The starting design is an antibody Fv that sits across helices and neighbouring loops of its target, a TusA-family sulfurtransferase from Alphaproteobacteria. Nothing here is measured: every structure and outcome is computed.

Target sequence: MDLRGLKCPLPALRTRKALAHRTPGATLIVLADDPLARLDIAHLCREGGHALDAVEPLDAGGWRFRIRTRGG

Starting design: VH: EVQLQQSGPDLVKPGASVKISCKTSGYTFTDYALHWVKQSHGKSLEWIGGIDPEYSLASYNQKFKDKATMTVDKSSSTGYMELRSLTSEDSAVYYCTRRSFGAYSGVSFDYWGQGTLVTVSS VL: DIQMTQTTSSLSASLGDRVTITCSASQGDDIVVNWYQQKPDGTVKLLIYYASKLDSGVPSRFSGSGSGTDYSLTISNLEPEDIATYYCQQMGYSPVTFGGGTKLEIK

Folding the sequences together gives this model.
């Protein structure tokens, strides 16, 4: 999912929506560049029991998130 | 327990600057965004902006981008907001608040400081 | 910007009453609505998040409901400590915006 250009909290809200419809153990890749996206997505994963396997900075700014869903 | 303790009230002159502090405790400072909210006397709450304390990445309400500057000091778990070029329109109570995101719920401001009164006198 | 409207700015009710405070949003897509209580001393706390979820430690007499553009906060059995101003808030779009507040007084 490419969510760059969206301002928080939209990247995390859209990510939560996508994770709710994934099978258990599925991997979701999210790109986001709002200054607060790292914290919102990290909280979303912790509260939902999803694994945040990687948070990597992008060359042009923003973050790439690799999320393994516990499933919905 | 989570606490956000703000600096005391300020009486300042027009054209000056003021810097408000928000000392946090009871949680890992860099795990939560710190936000600032303005409340003019007898009026509603206005969002100023928020900051990621780990990387000092700030998001501002466009209305306040030329008025407010948010910073943090990780070593003391303290956030700051500086208001510059003060006018009577800046007289208000200013709150710091912590942003949280629930797994099956939305995002909220779950803990608030006690507020800091700023009075700009002529 | 999303405008949050609380049409009732002030409300008087008796102890034990059921009180409902309403809030409407200028659009309903992708918004999250929260409710905050501000006591007369200026203390602010989260009551309701995601339209209907009670924050930890909030008495069960508080409830929230709504979806789309229309939201409400209900107090089922008004108590003296409920004297406060209640604000709705959206957090779906930047900037974050609040309603104008509803001041609750006990007559």
């Amino acid at each position: 999912m490419d969510l760059r250009g969206l301002k928080c909290p939209l990247p995390a809200l859209r990510t939560r929506k996508a994770l709710a419809h994934r099978t258990p153990g599925a991997t979701l890749i999210v790109l986001a560049d709002d200054p607060l996206a790292r914290l919102d997505i990290a909280h979303l994963c912790r509260e939902g029991g999803h694994a945040l396997d990687a948070v990597e900075p992008l060359d042009a700014g923003g973050w790439r998130f690799r999320i393994r869903t516990r499933g919905g | 327990e989570v606490q956000l303790q703000q600096s005391g009230p300020d009486l300042v002159k027009p054209g000056a600057s003021v810097k408000i502090s928000c000392k946090t405790s009871g949680y890992t400072f860099t795990d939560y965004a710190l936000h600032w909210v303005k409340q003019s006397h007898g009026k509603s709450l206005e969002w100023i902006g928020g900051i990621d304390p780990e990387y000092s990445l700030a998001s501002y309400n466009q209305k306040f981008k030329d008025k407010a500057t948010m910073t943090v000091d990780k070593s003391s778990s303290t956030g700051y907001m500086e208001l510059r070029s003060l006018t009577s329109e800046d007289s208000a109570v200013y709150y710091c608040t912590r942003r949280s995101f629930g797994a099956y719920s939305g995002v909220s401001f779950d803990y608030w400081g006690q507020g800091t009164l700023v009075t700009v006198s002529s | 910007d999303i405008q949050m409207t609380q049409t009732t700015s002030s409300l008087s009710a008796s102890l034990g009453d059921r009180v409902t405070i309403t809030c409407s949003a200028s659009q309903g897509d992708d918004i999250v609505v929260n409710w905050y209580q501000q006591k007369p001393d200026g203390t602010v706390k989260l009551l309701i998040y995601y339209a209907s979820k009670l924050d930890s430690g909030v008495p069960s007499r508080f409830s929230g409901s709504g979806s789309g553009t229309d939201y409400s906060l209900t107090i089922s059995n008004l108590e003296p400590e409920d004297i406060a101003t209640y604000y709705c808030q959206q957090m779906g779009y930047s900037p974050v915006t609040f309603g104008g507040g509803t001041k609750l007084e006990i007559k």

Binder residues carry H: (heavy chain) or L: (light chain), target residues have no prefix, and numbering is sequential along each chain. In CDR-H3, H:Phe101 lies against Ala12, Leu13, Asp40, His43 and Leu44, while H:Arg99 forms a salt bridge with Asp40. CDR-H2 covers Pro35, Leu36 and Leu39, and pairs H:Asp52 with Arg38. CDR-H1 meets His43, and the light chain reaches Lys7, Leu10, Leu13 and Arg14. Each mutant is built on, and compared with, the best design so far, called the template.

Following H:Pro53→Glu, H:Gly102→Tyr and L:Gly92→Glu, the first mutant is predicted to bind far more weakly. The original residues only graze Leu39, Glu47 and the Pro9/Leu10/Leu13 patch, respectively. No reliable pose emerges, but carboxylates beside nonpolar surfaces are a plausible liability.

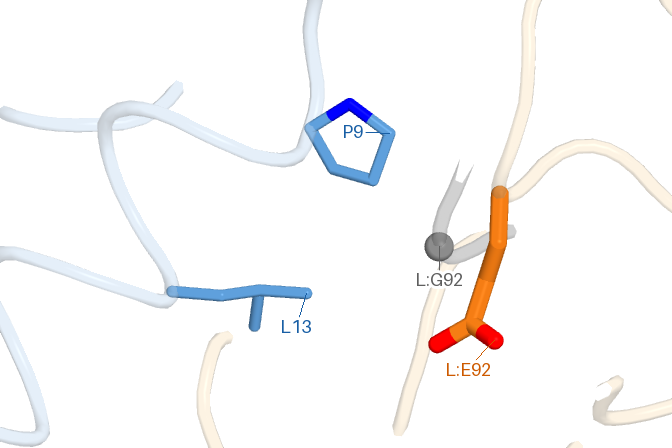
L:Gly92→Glu near Pro9 and Leu13, with the old side chain gray, the new one orange and target residues blue. Only one of the repeated predictions is pictured each time, with dashes for its possible hydrogen bonds; only those that persist from model to model count as bonds in the text.

The predicted affinity conferred by H:Ala103→Lys, L:Val32→Ile and L:Gly92→Trp trails the template's by a wide margin. H:Ala103 originally rests on Glu47 and L:Val32 on Leu13; the mutant cannot be placed with confidence. Both replacements of L:Gly92 add bulk, so space there may be limited.

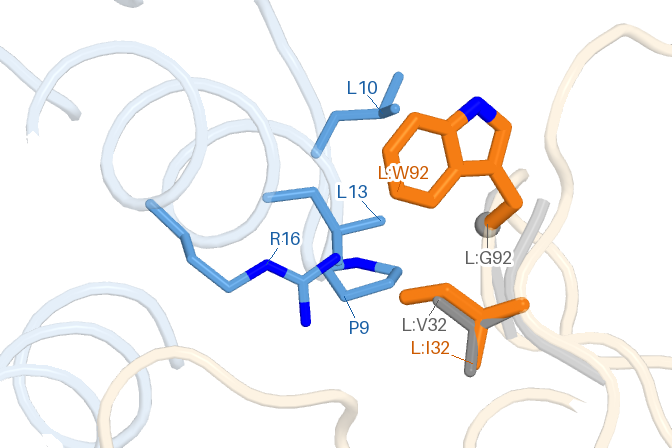
L:Gly92→Trp and L:Val32→Ile, overlaid on the template pose, with Pro9, Leu10, Leu13 and Arg16.

Introducing H:Leu57→Ile, H:Phe101→Met and H:Ser105→Asn brings a steep decline in predicted binding. These positions supply the Pro35 contact, the central aromatic ring and a backbone hydrogen bond to Arg16. The new pose is uncertain, though flexible methionine may substitute poorly for a flat ring.

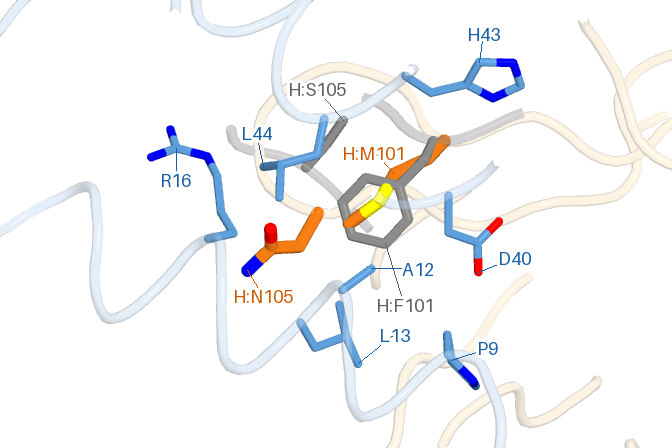
H:Phe101→Met and H:Ser105→Asn with Ala12, Leu13, Arg16, Asp40, His43 and Leu44.

For H:Gly50→Ile with H:Ala103→Arg, computed affinity worsens sharply. H:Gly50, in CDR-H2, just brushes Leu36 and may leave no room for a branched side chain. Arginine could in principle pair with Glu47, but no dependable pose supports this.

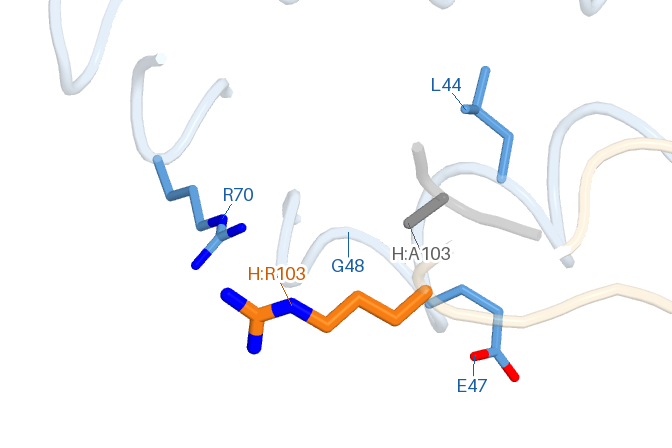
H:Ala103→Arg, overlaid on the template pose, with Leu44, Glu47 and Arg70.

With H:Gly106→Asp and L:Tyr93→Phe in place, the modelled binder underperforms the template. Position H:106 makes no lasting target contact either way, and the L:93 ring stays on Leu10 without its hydroxyl. The contacts do not explain the loss.

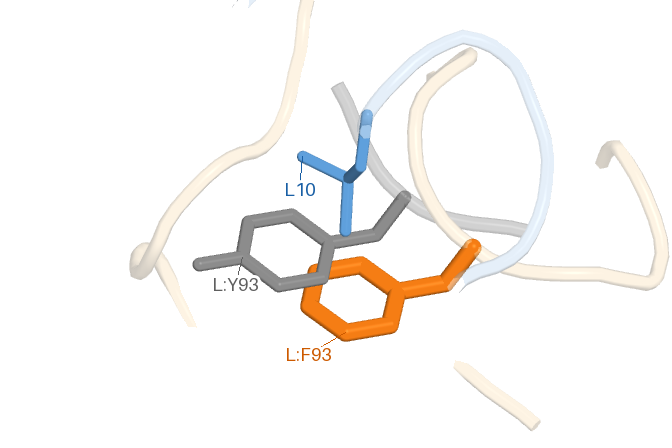
L:Tyr93→Phe beside Leu10.

Against the target, the H:Ser59→Thr, H:Gly102→Lys mutant is predicted to perform far worse than the template. H:Ser59 lies against Pro35 and Leu36, and H:Gly102 skirts Glu47. Without a trustworthy pose, crowding at the former cannot be distinguished from lost CDR-H3 flexibility at the latter.

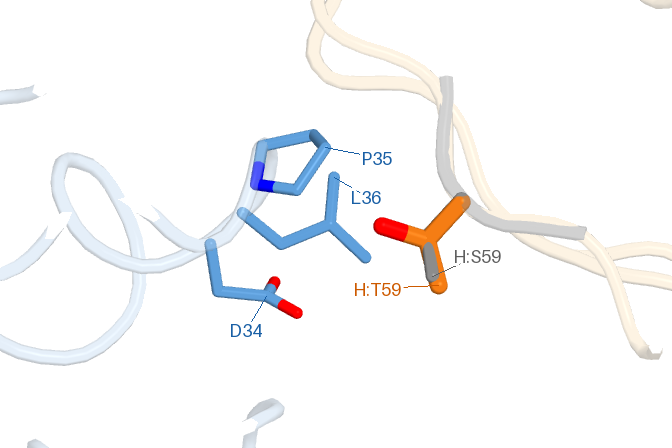
H:Ser59→Thr, overlaid on the template pose, with Asp34, Pro35 and Leu36.

Following H:Tyr32→Trp and H:Ser105→Gly, the binder is expected to bind more strongly. Tryptophan keeps the His43 contact and offers a broader ring. Glycine gives up the hydrogen bond to Arg16, retaining only slight contact with it and Leu13, while H:Thr30 gains a backbone hydrogen bond to Arg38. Either mutation could be responsible, and both enter the template.

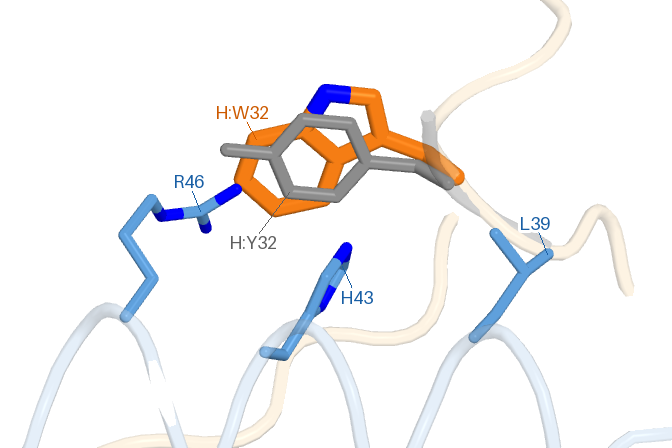
H:Tyr32→Trp with Leu39, His43 and Arg46.

The predicted affinity conferred by H:Glu54→Lys and H:Ser100→Val exceeds the template's. Lysine lies along Arg38 as glutamate did, although it brings like charges together, and valine, like serine, scarcely reaches His43. The contacts leave this gain unexplained. Both mutations are carried forward.

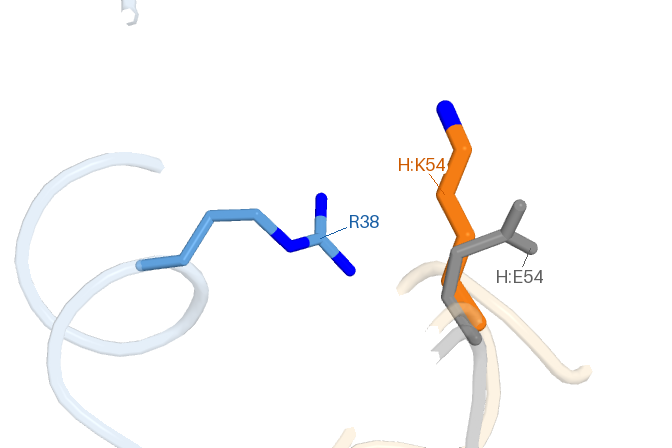
H:Glu54→Lys beside Arg38.

Introducing H:Asp52→Leu, H:Ser59→Leu and H:Phe101→Tyr produces a large drop in predicted binding, with no credible pose. Leucine cannot replace the H:Asp52 salt bridge to Arg38, and the other mutations add bulk beside Pro35 and Leu36 and a hydroxyl to the central ring. Any of these could contribute.

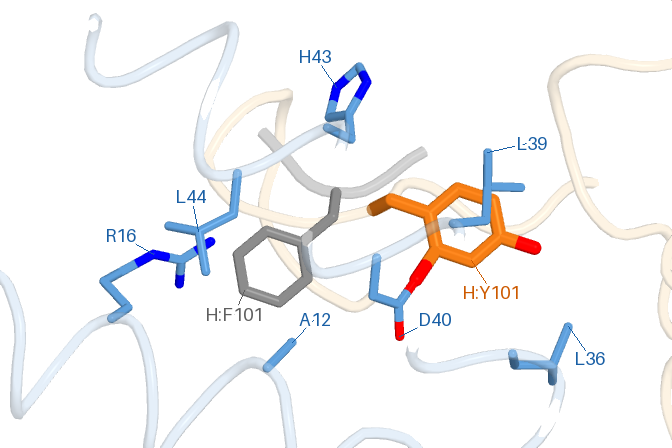
H:Phe101→Tyr with Ala12, Leu39, Asp40, His43 and Leu44.

For L:Asp29→Ile, L:Val32→Ile and L:Val96→Phe, computed affinity improves. L:Phe96 reaches Pro9, which valine did not steadily touch; L:Ile32 stays on Leu13, and position L:29 remains out of contact. Added nonpolar packing may outweigh the loss of the L:Asp30–Arg14 salt bridge, the L:Tyr50–Arg16 hydrogen bond and the L:Tyr93–Leu10 contact. All three mutations join the template. L:Ile32 was also in the second mutant, whose decline therefore probably arose from its other mutations.

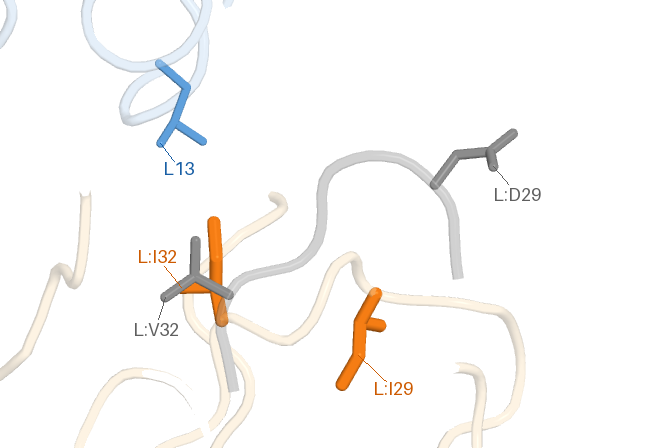
L:Val32→Ile and L:Asp29→Ile, shown with Leu13.

With H:Phe101→Trp, H:Gly102→Ala and L:Tyr93→Ile in place, the modelled binder falls short of the template. Tryptophan preserves most of phenylalanine's contacts but not that with Asp40, and H:Val107 leaves Pro9, although H:Tyr104 gains a backbone hydrogen bond to Arg16. H:Ala102 and L:Ile93 remain marginal to Glu47 and Pro9. The larger ring may unsettle CDR-H3.

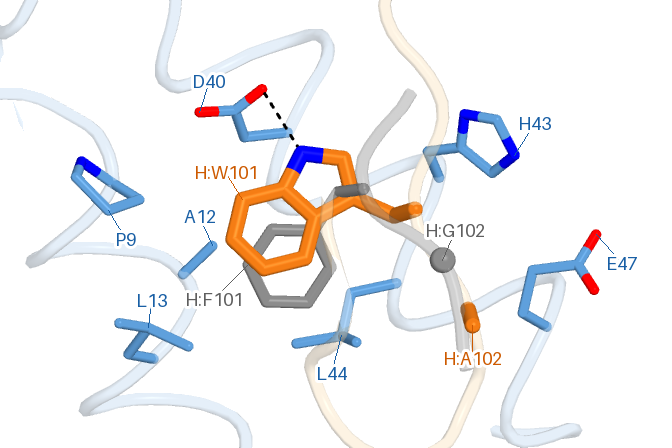
H:Phe101→Trp and H:Gly102→Ala with Pro9, Leu13, Asp40, His43, Leu44 and Glu47.

Against the target, the H:Ser59→Gly, H:Arg99→Tyr, L:Ile32→Thr mutant fares much worse than the template in the prediction. Tyrosine touches Cys8 and hydrogen-bonds to Asp40, but the salt bridge is gone. Glycine loses Leu36 and only skims Pro35, and threonine hardly reaches Leu13. Renewed contact between L:Tyr93 and Leu10 apparently cannot compensate.

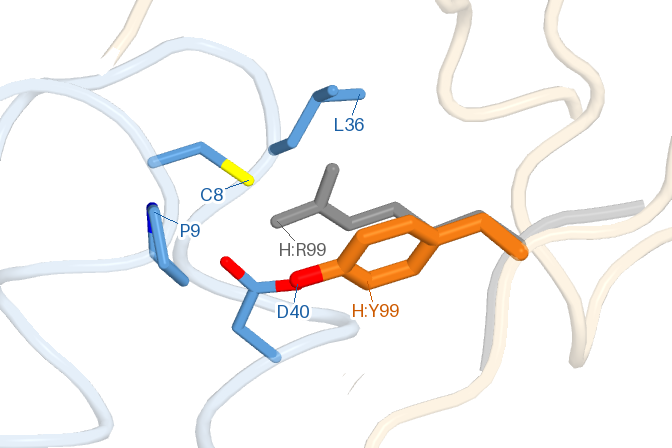
H:Arg99→Tyr with Cys8, Pro9, Leu36 and Asp40.

Following H:Val100→Pro and L:Tyr93→Arg, predicted binding is far weaker. The binder adopts a different pose, in which H:100 loses its light touch on His43 and L:Arg93 approaches the likewise positive Lys7. Proline may distort the backbone between H:Arg99 and H:Phe101.

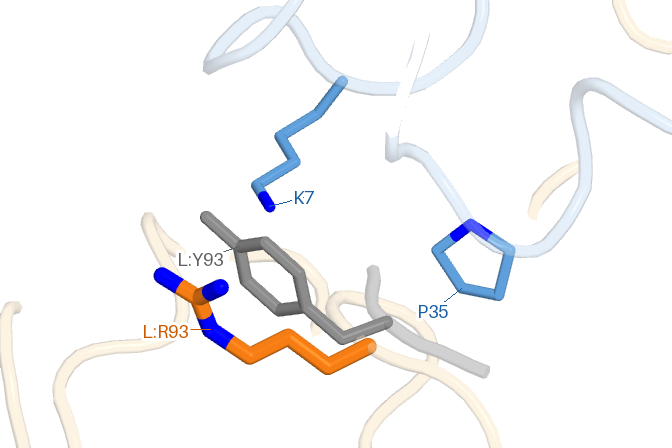
L:Tyr93→Arg with Lys7 and Pro35, the template binder overlaid on the mutant pose.

The predicted affinity conferred by H:Ser59→Asp, H:Ala103→Asp and L:Tyr93→Arg roughly equals that of the template, which is retained. H:Asp59 keeps Pro35 and Leu36 and forms a salt bridge with Lys7, perhaps offset by its proximity to Asp34 and the loss of the L:Ser94–Lys7 contact. H:Asp103 stays peripheral to Glu47. L:Arg93 grazes Pro9 and Leu10 and is tolerated here, strengthening the suspicion against proline in the preceding mutant.

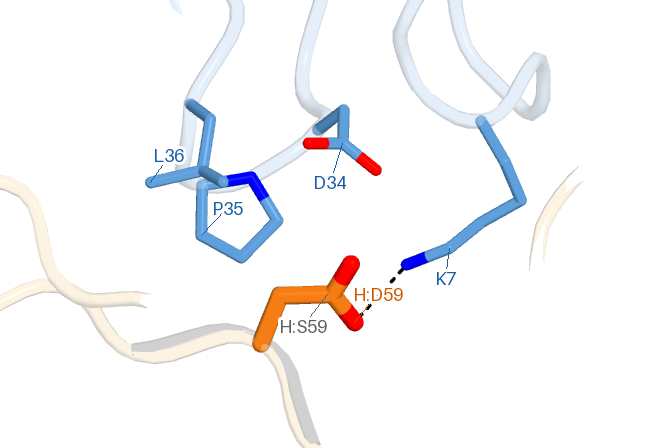
H:Ser59→Asp with Lys7, Asp34, Pro35 and Leu36.

Introducing H:Thr30→Ser and H:Tyr55→Phe yields essentially no shift in predicted binding, and the template stands. The H:30 hydrogen bond to Arg38 uses the backbone and survives, while phenylalanine covers Arg38 and Trp63 as tyrosine did. The threonine methyl and tyrosine hydroxyl seem dispensable.

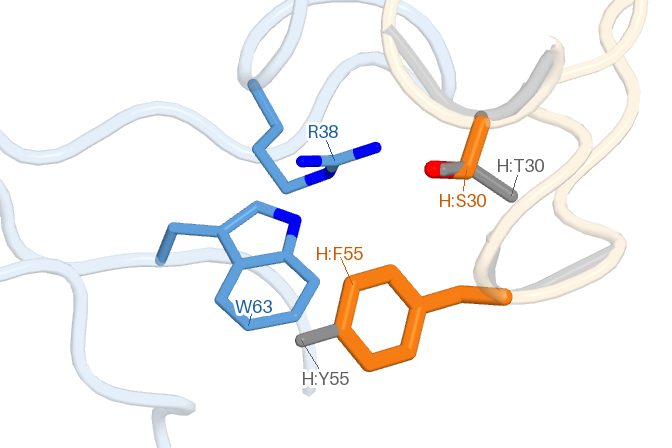
H:Tyr55→Phe and H:Thr30→Ser with Arg38 and Trp63.

For H:Pro53→Glu, H:Tyr55→Phe and L:Ile32→Leu, computed affinity falls sharply and the pose is unresolved. Since H:Phe55 was just tolerated, suspicion falls on replacing the rigid CDR-H2 proline beside Leu39, as in the first mutant, or on reshaping the side chain against Leu13.

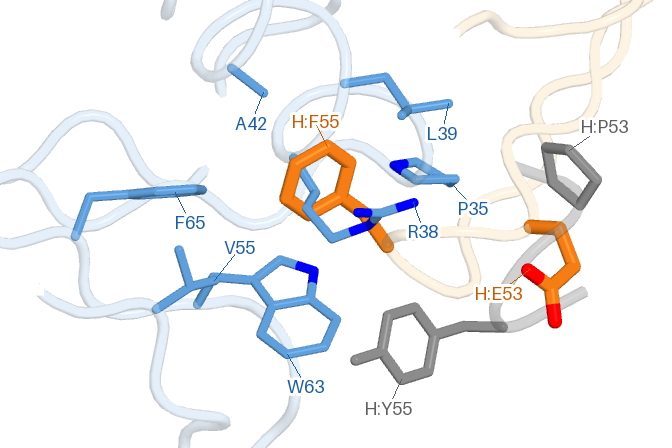
H:Tyr55→Phe and H:Pro53→Glu, overlaid on the template pose, with Pro35, Arg38, Leu39 and Trp63.

With H:Asp31→Phe, H:Gly50→Leu and H:Gly105→Asp in place, the modelled binder lags far behind the template and finds no convincing pose. H:Asp31 hydrogen-bonds to His43 through its backbone, while the glycines skim Leu36 and the Leu13/Arg16 surface. Enlarging H:Gly50 again accompanies a large loss, consistent with a tight space.

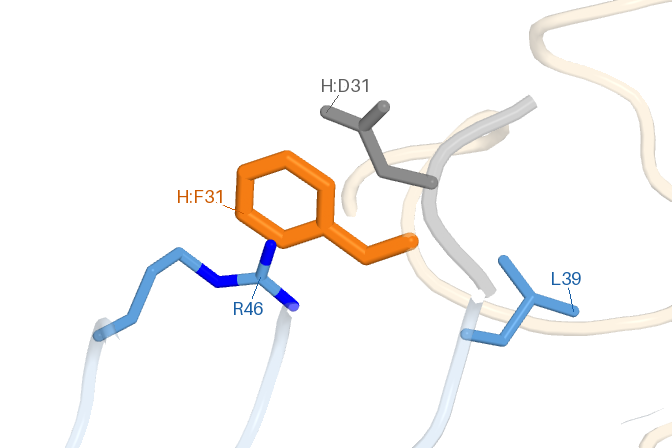
H:Asp31→Phe with Leu39 and Arg46.

The best design combines H:Tyr32→Trp, H:Glu54→Lys, H:Ser100→Val, H:Ser105→Gly, L:Asp29→Ile, L:Val32→Ile and L:Val96→Phe. It is predicted to bind far better than the starting design, through a confidently modelled interface.

Final design: VH: EVQLQQSGPDLVKPGASVKISCKTSGYTFTDWALHWVKQSHGKSLEWIGGIDPKYSLASYNQKFKDKATMTVDKSSSTGYMELRSLTSEDSAVYYCTRRVFGAYGGVSFDYWGQGTLVTVSS VL: DIQMTQTTSSLSASLGDRVTITCSASQGIDIIVNWYQQKPDGTVKLLIYYASKLDSGVPSRFSGSGSGTDYSLTISNLEPEDIATYYCQQMGYSPFTFGGGTKLEIK

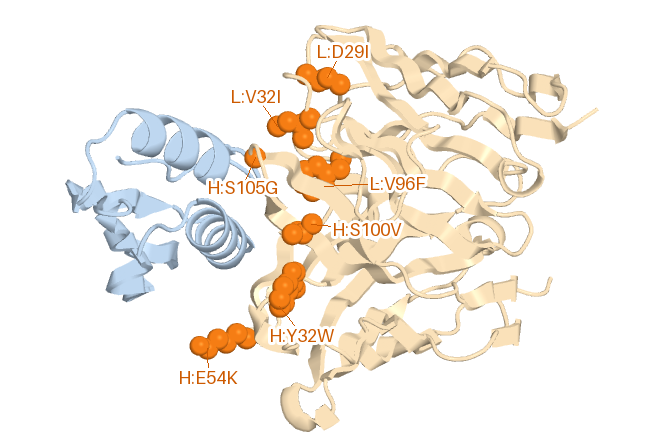
The final complex, with the target pale blue, the binder pale orange and side chains that differ from the start as orange spheres.

The predictions favor a binder centred on phenylalanine at H:101, against Ala12, Leu13, His43 and Leu44, with complementary charges at H:Arg99 for Asp40 and H:Asp52 for Arg38. Around this core they favor aromatic rings at H:32 for His43, H:55 for Arg38 and Trp63, and L:96 for Pro9. Aliphatic side chains suit L:32 against Leu13, H:57 against Pro35 and H:107 against Pro9, with serine or aspartate at H:59. The backbones of H:30, H:31 and H:101 add hydrogen bonds to Arg38 and His43, whereas the polar contacts to Arg14 and Arg16 appear expendable.

The predictions disfavor enlarging the glycines at H:50, H:102 and L:92, replacing H:Phe101 or either core salt-bridge residue, and placing glutamate at H:53, proline at H:100 or a basic residue at H:103. Because every mutant combines several mutations, these single-position preferences remain inferences.